# Designing a helical minibinder against Csm2

The target is an archaeal Csm2, the small subunit of a type III CRISPR interference complex.

Target sequence: MDRRNIVEKIKKDLPDILAGDSKKLVEDAEDLGELLGKEKREGGTGMTTSQIRNIFSEVKKMEFDKYKIELLRPKLAYTAGRHREVLPLQEVLDEAIKEIDDDEGKFDRFKDFFEAIVAYHRKWGKD

Starting binder: MPFSEASAREVDRIVEEAYRALDRVEAEMKEARERGDPEALERAERAEDRVFERFHRSLRRLLQ

In silico complex, binder last:
């Protein structure tokens, strides 16, 4: 499955993931983690372990706050514009943030999803 | 600068333009690889660089 197909499938799954579909959460987090962690010559984008953990550490400590969550969107876009290896993550997370809207349960599962992506990324990502 | 609904729509526009341009570049790269055309591959790589450069510049202008 190429980069475009992986990201589009995950975006289509996001409503179910954030509503609590743990099977889709795990499967899609594994696919995205692999895409991000693999080197370019292997079909990934080469996002490093430090890059993904730095972004996640900011999100992990956030409380549910619609305004602050919305501010993640331009931050992620700016990061992806500067570091192209981040773009698939930015695309998926941007869509996920839109799906959260004002629903705290969806924000909780957004954090679960992101944490799973980070966990699966460790299989392939380098320091 | 306070983030607004108008800024959010502009981020969406910038991102969508980048995604579409990168889809075209990705198709060009795939074709060049299948055909074994290194010159076409280099052209597609330069096009990719230009897309990311424009994307970053647009976001920097918006967010500064």
């Amino acid at each position: 499955m190429d980069r475009r197909n992986i990201v589009e499938k995950i975006k289509k799954d996001l409503p179910d993931i954030l509503a609590g579909d743990s099977k889709k959460l795990v499967e899609d987090a594994e696919d995205l983690g692999e895409l991000l962690g693999k080197e370019k010559r292997e079909g990934g984008t080469g996002m490093t372990t430090s890059q993904i953990r730095n972004i996640f550490s900011e999100v992990k400590k956030m409380e549910f706050d619609k305004y602050k969550i919305e501010l993640l969107r331009p931050k992620l876009a700016y990061t992806a514009g500067r570091h192209r290896e981040v773009l698939p993550l930015q695309e998926v997370l941007d869509e996920a943030i839109k799906e959260i809207d004002d629903d705290e349960g969806k924000f909780d599962r957004f954090k679960d999803f992101f944490e799973a992506i980070v966990a699966y990324h460790r299989k392939w990502g380098k320091d | 600068m306070p983030f607004s609904e108008a800024s959010a729509r502009e981020v969406d526009r910038i991102v969508e333009e980048a995604y579409r341009a990168l889809d075209r570049v990705e198709a060009e790269m795939k074709e060049a690889r299948e055909r074994g055309d290194p010159e076409a591959l280099e052209r597609a790589e330069r096009a990719e660089d230009r897309v990311f450069e424009r994307f970053h510049r647009s976001l920097r202008r918006l967010l500064q």

Every structure here is a model, and whether a change helps or harms binding comes from computation, unchecked by experiment.

The 64-residue binder lays two helices against a helical face of Csm2. From its opening loop, Phe3 rests on target Leu71 and Pro74. On helix 1, Val11 also meets Pro74, Tyr19 hydrogen-bonds to Gln90, Asp12 forms salt bridges with Arg73 and Lys98, and Glu26 forms one with Arg3. On helix 2, Glu48 and Asp49 pair with target Arg84, while Phe52, Phe55, His56, Leu59, Arg60 and Leu63 cover a strip from Pro74 to Leu87.

Each round makes replacements in the current lead, the best binder so far, and is judged against it.

## Round 1

With p.His56Met + p.Arg60Asp, the binder is predicted to bind far better and becomes the current lead. On helix 2, Met56 packs against target Tyr78, Gly81 and Arg82, as histidine did. Arg60 only leaned on Tyr78, whereas Asp60 hydrogen-bonds to it. Nearby, binder Phe52 trades Leu87 for Gly81, and Phe55 leaves Ala80. Flexible methionine may fit more snugly, and an acid may suit this arginine-rich face, but their contributions cannot be separated.

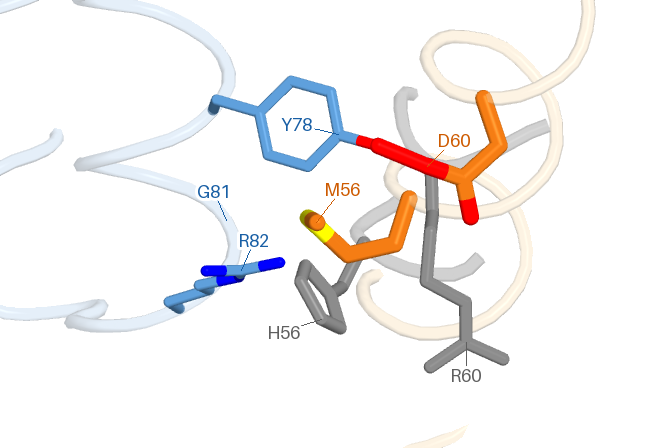
The p.His56Met + p.Arg60Asp replacements beside target Tyr78, Gly81 and Arg82, with old side chains gray, new ones orange and target residues blue. In every panel, a dashed line is a polar contact in that particular model; the discussion ignores those that don't recur across predictions.

## Round 2

The pair p.Met1Gln + p.Glu26Arg underperforms badly in silico. In the current lead, loop residue Met1 only grazes target Tyr67, and Glu26 now only grazes Arg3. The variant has no reliable pose. Repulsion between the new arginine and Arg3 is plausible, though unproven.

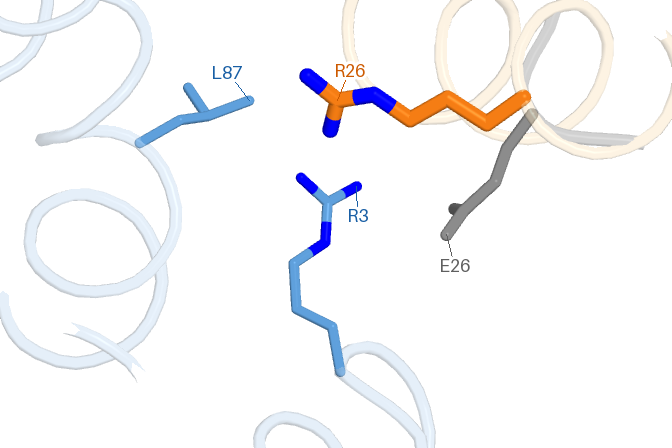
The p.Glu26Arg replacement near target Arg3 and Leu87, with the variant overlaid on the lead's pose.

## Round 3

Under p.Glu26Arg + p.Glu48Tyr, the modelled interface deteriorates sharply. Glu48's salt bridge to target Arg84 disappears and the binder sits differently, with Arg26 pairing with target Asp65, and Tyr48 hydrogen-bonding to Asp65 and packing on Tyr67. New contacts in another pose evidently need not compensate for the old arrangement.

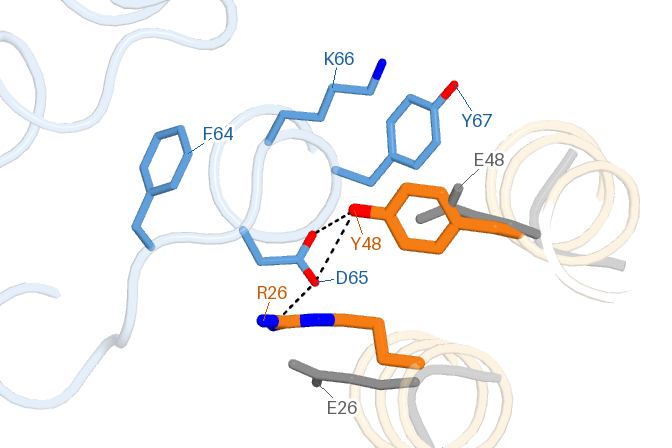
The p.Glu26Arg + p.Glu48Tyr replacements near target Asp65 and Tyr67, with the old binder overlaid on the new pose.

## Round 4

A binder carrying p.Val15Leu + p.Phe55Leu is predicted to bind much worse. On helix 1, Leu15 merely brushes target Ala77, Gln90 and Asp94, like valine, and adds a light touch on Arg73. Phe55 packed on Ala77 and Gly81, which Leu55 hardly reaches, and the pose shifts. Such small target residues may need a broad ring to cover them.

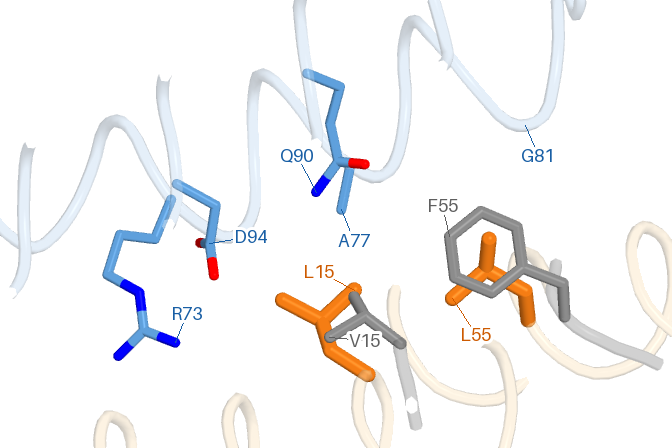
The p.Val15Leu + p.Phe55Leu replacements with target Arg73, Ala77, Gly81, Gln90 and Asp94.

## Round 5

On its own, p.Asp49Trp makes the modelled interface far poorer. Asp49 on helix 2 formed a salt bridge with target Arg84, and with tryptophan there the binder finds no convincing placement. Lost charge, added bulk or both could be responsible.

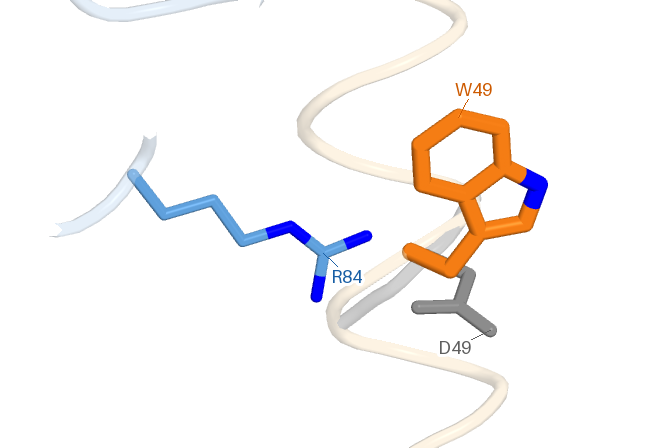
The p.Asp49Trp replacement beside target Arg84, with the variant overlaid on the lead's pose.

## Round 6

Next, p.Pro2Ser + p.Asp12Phe underperforms heavily in silico, leaving the pose uncertain. Loop residue Pro2 scarcely met target Tyr67, but Asp12 bridged Arg73 and Lys98, despite the like charge of target Asp94 nearby. Phenylalanine cannot pair with those bases, making it the likelier cause.

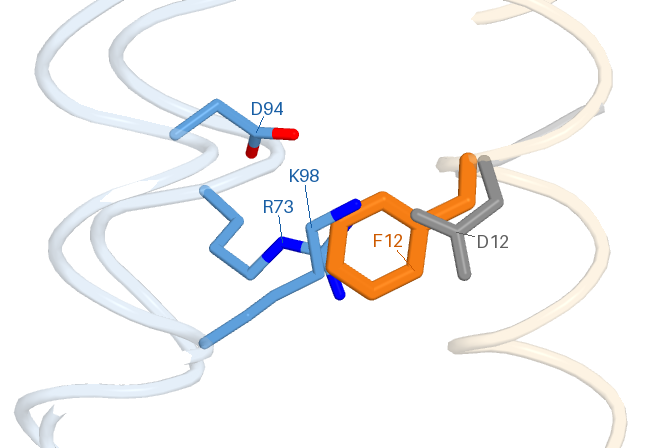
The p.Asp12Phe replacement among target Arg73, Asp94 and Lys98, with the variant overlaid on the lead's pose.

## Round 7

Predicted binding is much worse with p.Asp12Asn + p.Glu48Pro, and no dependable pose emerges. Asparagine keeps roughly aspartate's shape but lacks the charge that engaged target Arg73 and Lys98. Proline removes the acid facing Arg84 and may distort helix 2. Either change could be enough.

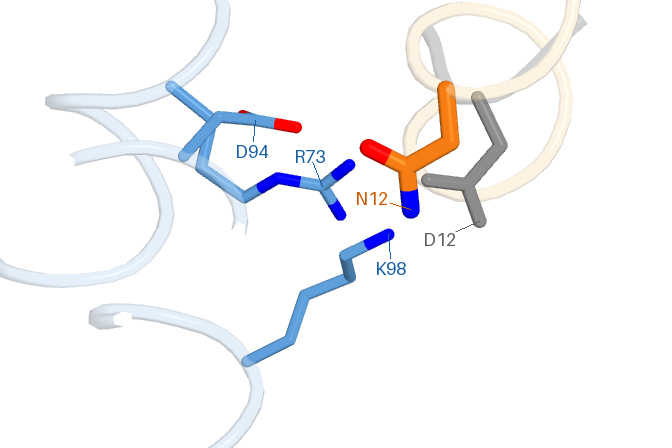
The p.Asp12Asn replacement among target Arg73, Asp94 and Lys98, with the variant overlaid on the lead's pose.

## Round 8

The single replacement p.Glu26Trp causes the modelled interface to deteriorate greatly, and the binder can no longer be placed with confidence. Glu26's faint contact with target Arg3 does not explain so large an effect. Its charge may act at a distance, or tryptophan may be too bulky for this part of helix 1.

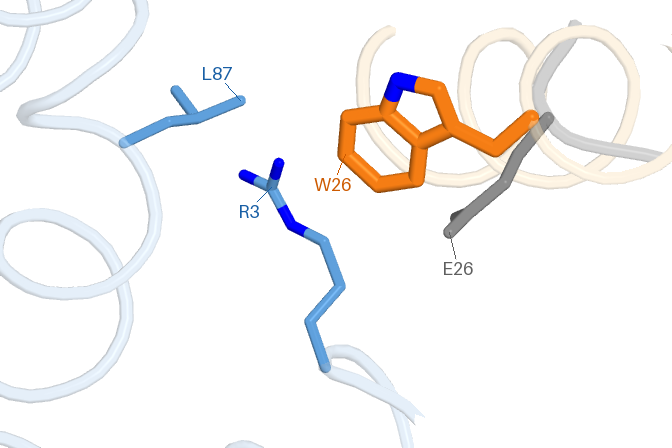
The p.Glu26Trp replacement near target Arg3 and Leu87.

## Round 9

With p.Phe3Met, the binder falls far behind in silico and has no settled pose. In the current lead, Phe3 packs against target Tyr67, Glu70, Leu71 and Pro74, and its backbone hydrogen-bonds to Tyr67. Methionine is also hydrophobic, so the result suggests that the flat, rigid ring helps anchor the loop.

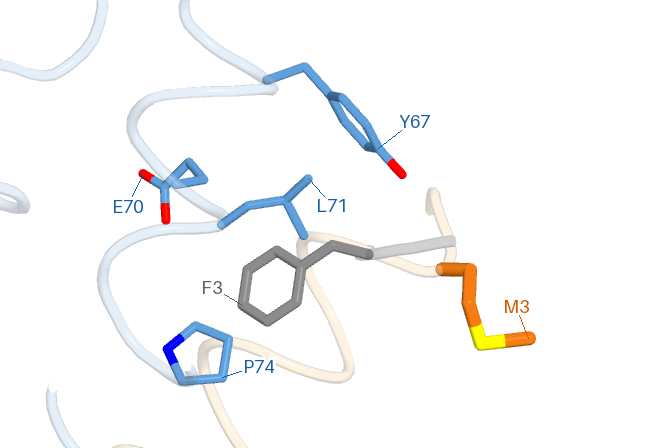
The p.Phe3Met replacement among target Tyr67, Glu70, Leu71 and Pro74, with the variant overlaid on the lead's pose.

## Round 10

The combination p.Asp49Asn + p.Phe52Arg is predicted to bind far worse, with no trustworthy pose. Asp49 paired with target Arg84, while Phe52 packed on Arg84 and Gly81. Removing a negative charge and adding a positive one probably makes this stretch of helix 2 a poor neighbour for that arginine.

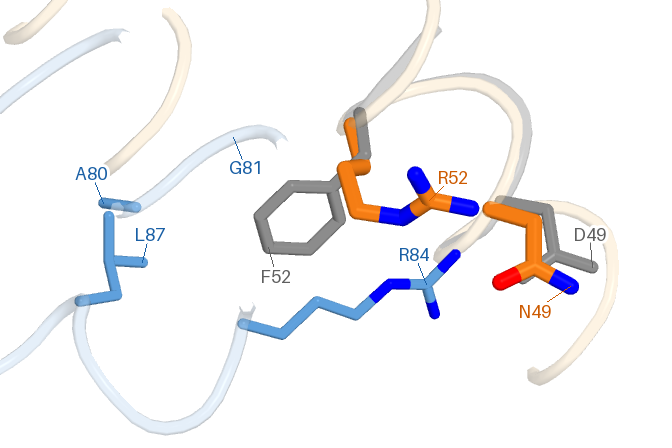
The p.Asp49Asn + p.Phe52Arg replacements near target Gly81 and Arg84, with the variant overlaid on the lead's pose.

## Round 11

After p.Ala8Asp + p.Leu59Phe, the modelled interface deteriorates severely and the binder's position is unresolved. Ala8 on helix 1 lay lightly against target Glu70 and Arg73, while Leu59 on helix 2 packed on Ala77 and Tyr78. Aspartate might repel Glu70, or phenylalanine might overfill the leucine's space.

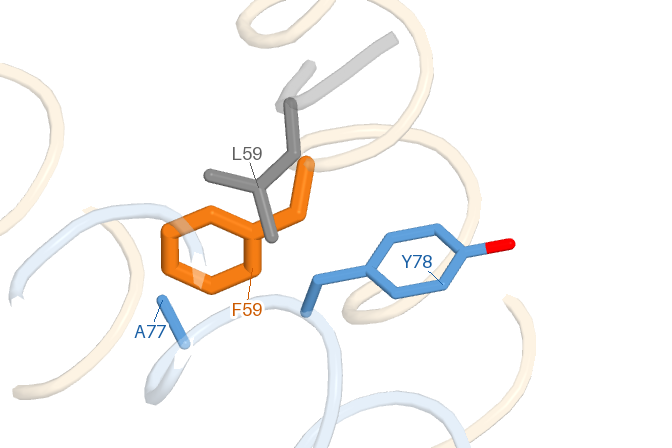
The p.Leu59Phe replacement beside target Ala77 and Tyr78.

## Round 12

The variant p.Glu26Ile + p.Met56Arg is predicted to bind worse. It adopts another pose, in which Ile26 packs on target Asp65, where Glu26 had grazed Arg3. Arg56 makes no lasting contact, giving up methionine's packing on Tyr78, Gly81 and Arg82. A positive charge may be unwelcome beside Arg82.

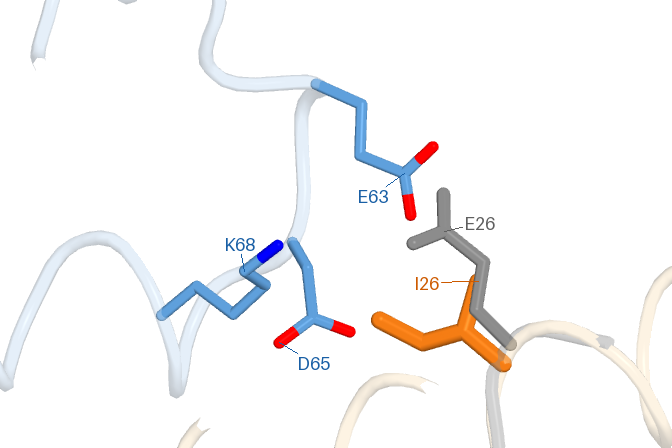
The p.Glu26Ile replacement near target Glu63, Asp65 and Lys68, with the old binder overlaid on the new pose.

## Round 13

With p.Pro2Lys + p.Val11Leu, the binder outperforms the current lead by a wide margin in silico and replaces it. Lys2, like proline, only skims target Tyr67. Leu11 keeps valine's contact with Pro74 and also reaches Arg73. Elsewhere, binder Asp23 gains a salt bridge to Arg3, and Phe52 regains Leu87. Leucine's longer reach is the more visible explanation, although neither replacement is tested alone.

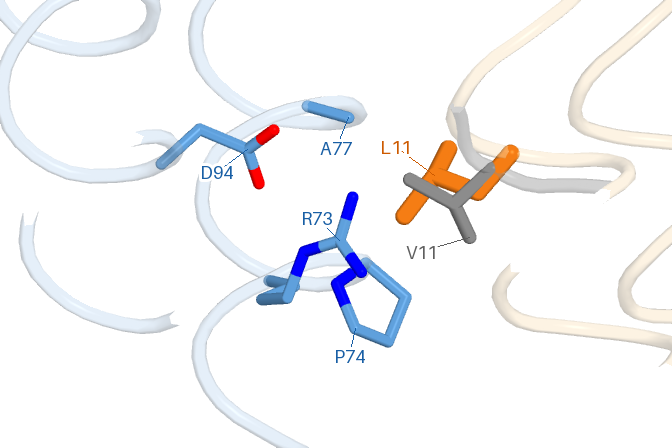
The p.Val11Leu replacement among target Arg73, Pro74, Ala77 and Asp94.

## Round 14

The modelled interface improves with p.Leu63Phe, which is carried into the current lead. Near the end of helix 2, Leu63 was packing only on target Pro74, whereas Phe63 spans Pro74 and Tyr78. Binder Phe3 gains contact with Arg73, and Leu59 and Asp60 gain backbone hydrogen bonds with Tyr78. The larger ring appears to seat this end more fully.

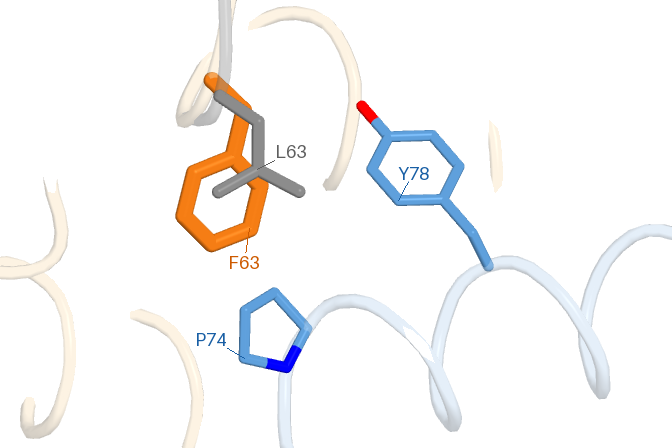
The p.Leu63Phe replacement beside target Pro74 and Tyr78.

## Round 15

Together, p.Tyr19Trp + p.Glu26Trp are predicted to weaken binding greatly. Trp19 keeps tyrosine's packing on target Leu87 and Glu91, but loses Gln90 and hydrogen-bonds to Glu91 instead. Glu26, which in this lead packs and pairs with Arg3, gives way to a tryptophan resting on Leu87. Binder Asp23 loses its Arg3 salt bridge too. Since p.Glu26Trp was already harmful alone, the effect of Trp19 remains unclear.

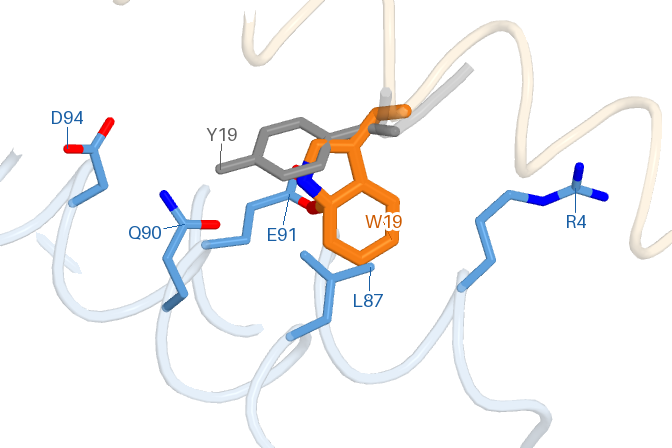
The p.Tyr19Trp replacement near target Leu87, Gln90 and Glu91.

## Round 16

Alone, p.Asp23Met leaves the binder far behind in silico, without a credible pose. Asp23 on helix 1 formed salt bridges with target Arg3 and Arg4 and packed against Arg4. Methionine offers packing but no charge, so the ion pairs seem to be what matters.

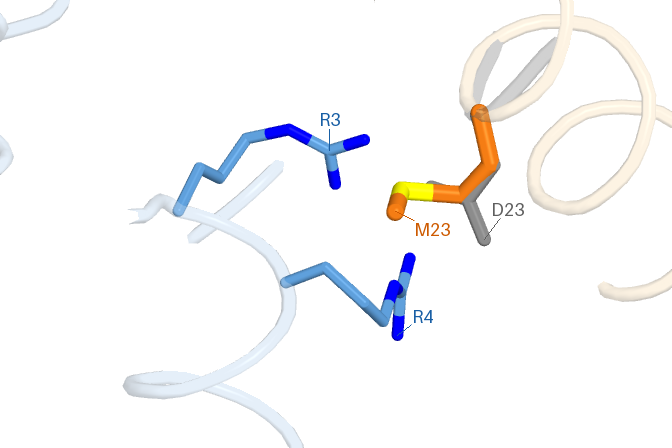
The p.Asp23Met replacement beside target Arg3 and Arg4, with the variant overlaid on the lead's pose.

## Round 17

With p.Glu48Asp + p.Phe52Leu, the modelled interface deteriorates markedly. Asp48 preserves the salt bridge to target Arg84 but not glutamate's packing, and Leu52 keeps Arg84 but loses Leu87. On helix 1, Tyr19 hydrogen-bonds to Leu87's backbone and Leu22 packs on Leu87, but Tyr19 stops packing on Gln90, Asp23 loses its bridge to Arg3, and Glu26 its packing there. Size seems to matter even when charge and hydrophobicity are conserved.

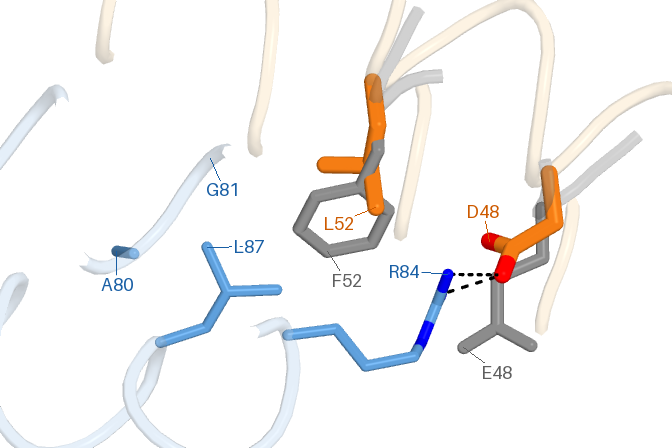
The p.Glu48Asp + p.Phe52Leu replacements near target Gly81, Arg84 and Leu87.

## Round 18

The pair p.Tyr19Lys + p.Met56Glu is predicted to bind much worse. Lys19 gives up tyrosine's contacts with target Leu87, Gln90 and Glu91 and lies near the like-charged Lys11. Glu56 forms a salt bridge with Arg82 but loses methionine's packing. Binder Phe3 also loses Arg73, and the grip of Asp23 and Glu26 on Arg3 loosens. The new ion pair apparently cannot offset these losses.

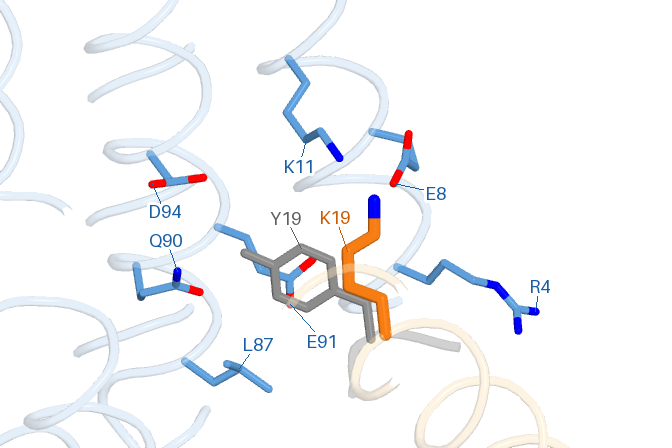
The p.Tyr19Lys replacement near target Lys11, Leu87, Gln90 and Glu91.

## The resulting design

The best design comes from round 14 and carries p.Pro2Lys + p.Val11Leu + p.His56Met + p.Arg60Asp + p.Leu63Phe. It is predicted to bind far better than the starting binder, with a confidently modelled interface.

Final binder: MKFSEASARELDRIVEEAYRALDRVEAEMKEARERGDPEALERAERAEDRVFERFMRSLDRLFQ

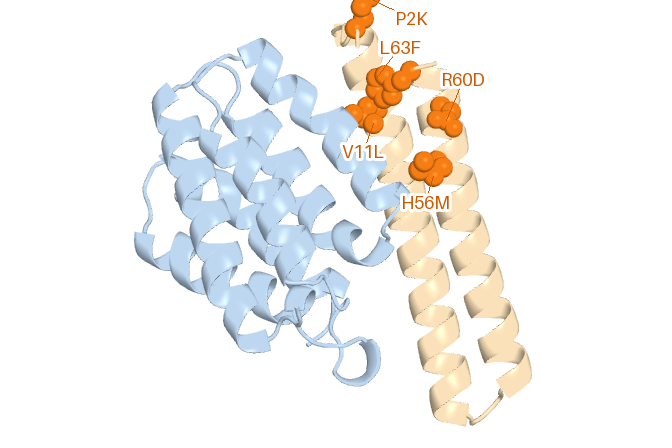
The whole final complex, with the target pale blue, the binder pale orange and side chains that differ from the start as orange spheres.

## What Csm2 wants from a binder

The predictions favor close hydrophobic packing along target Pro74, Ala77, Tyr78 and Gly81. Phenylalanine is preferred at binder position 3 over methionine, and at 63 over leucine, each shown by a single replacement. Paired changes also support Leu11, Phe55, Met56 and Leu59 along this strip, with Asp60 hydrogen-bonding to Tyr78. Farther along, they support Phe52 against target Arg84 and Leu87, and Tyr19 against Leu87, Gln90 and Glu91.

Around that packing, the models favor acids facing the target's bases: binder Asp12 for Arg73 and Lys98, Asp23 for Arg3 and Arg4, Glu26 for Arg3, and Glu48 and Asp49 for Arg84. Single replacements support positions 23, 26 and 49, while the evidence for 12 and 48 comes from pairs.

The predictions argue against neutralizing or reversing those acids, shrinking the interface rings, and putting charged side chains at binder positions 19, 52 or 56. Extra bulk appears useful where it extends existing packing, as at 11 and 63, but is unfavorable where it displaces an acid.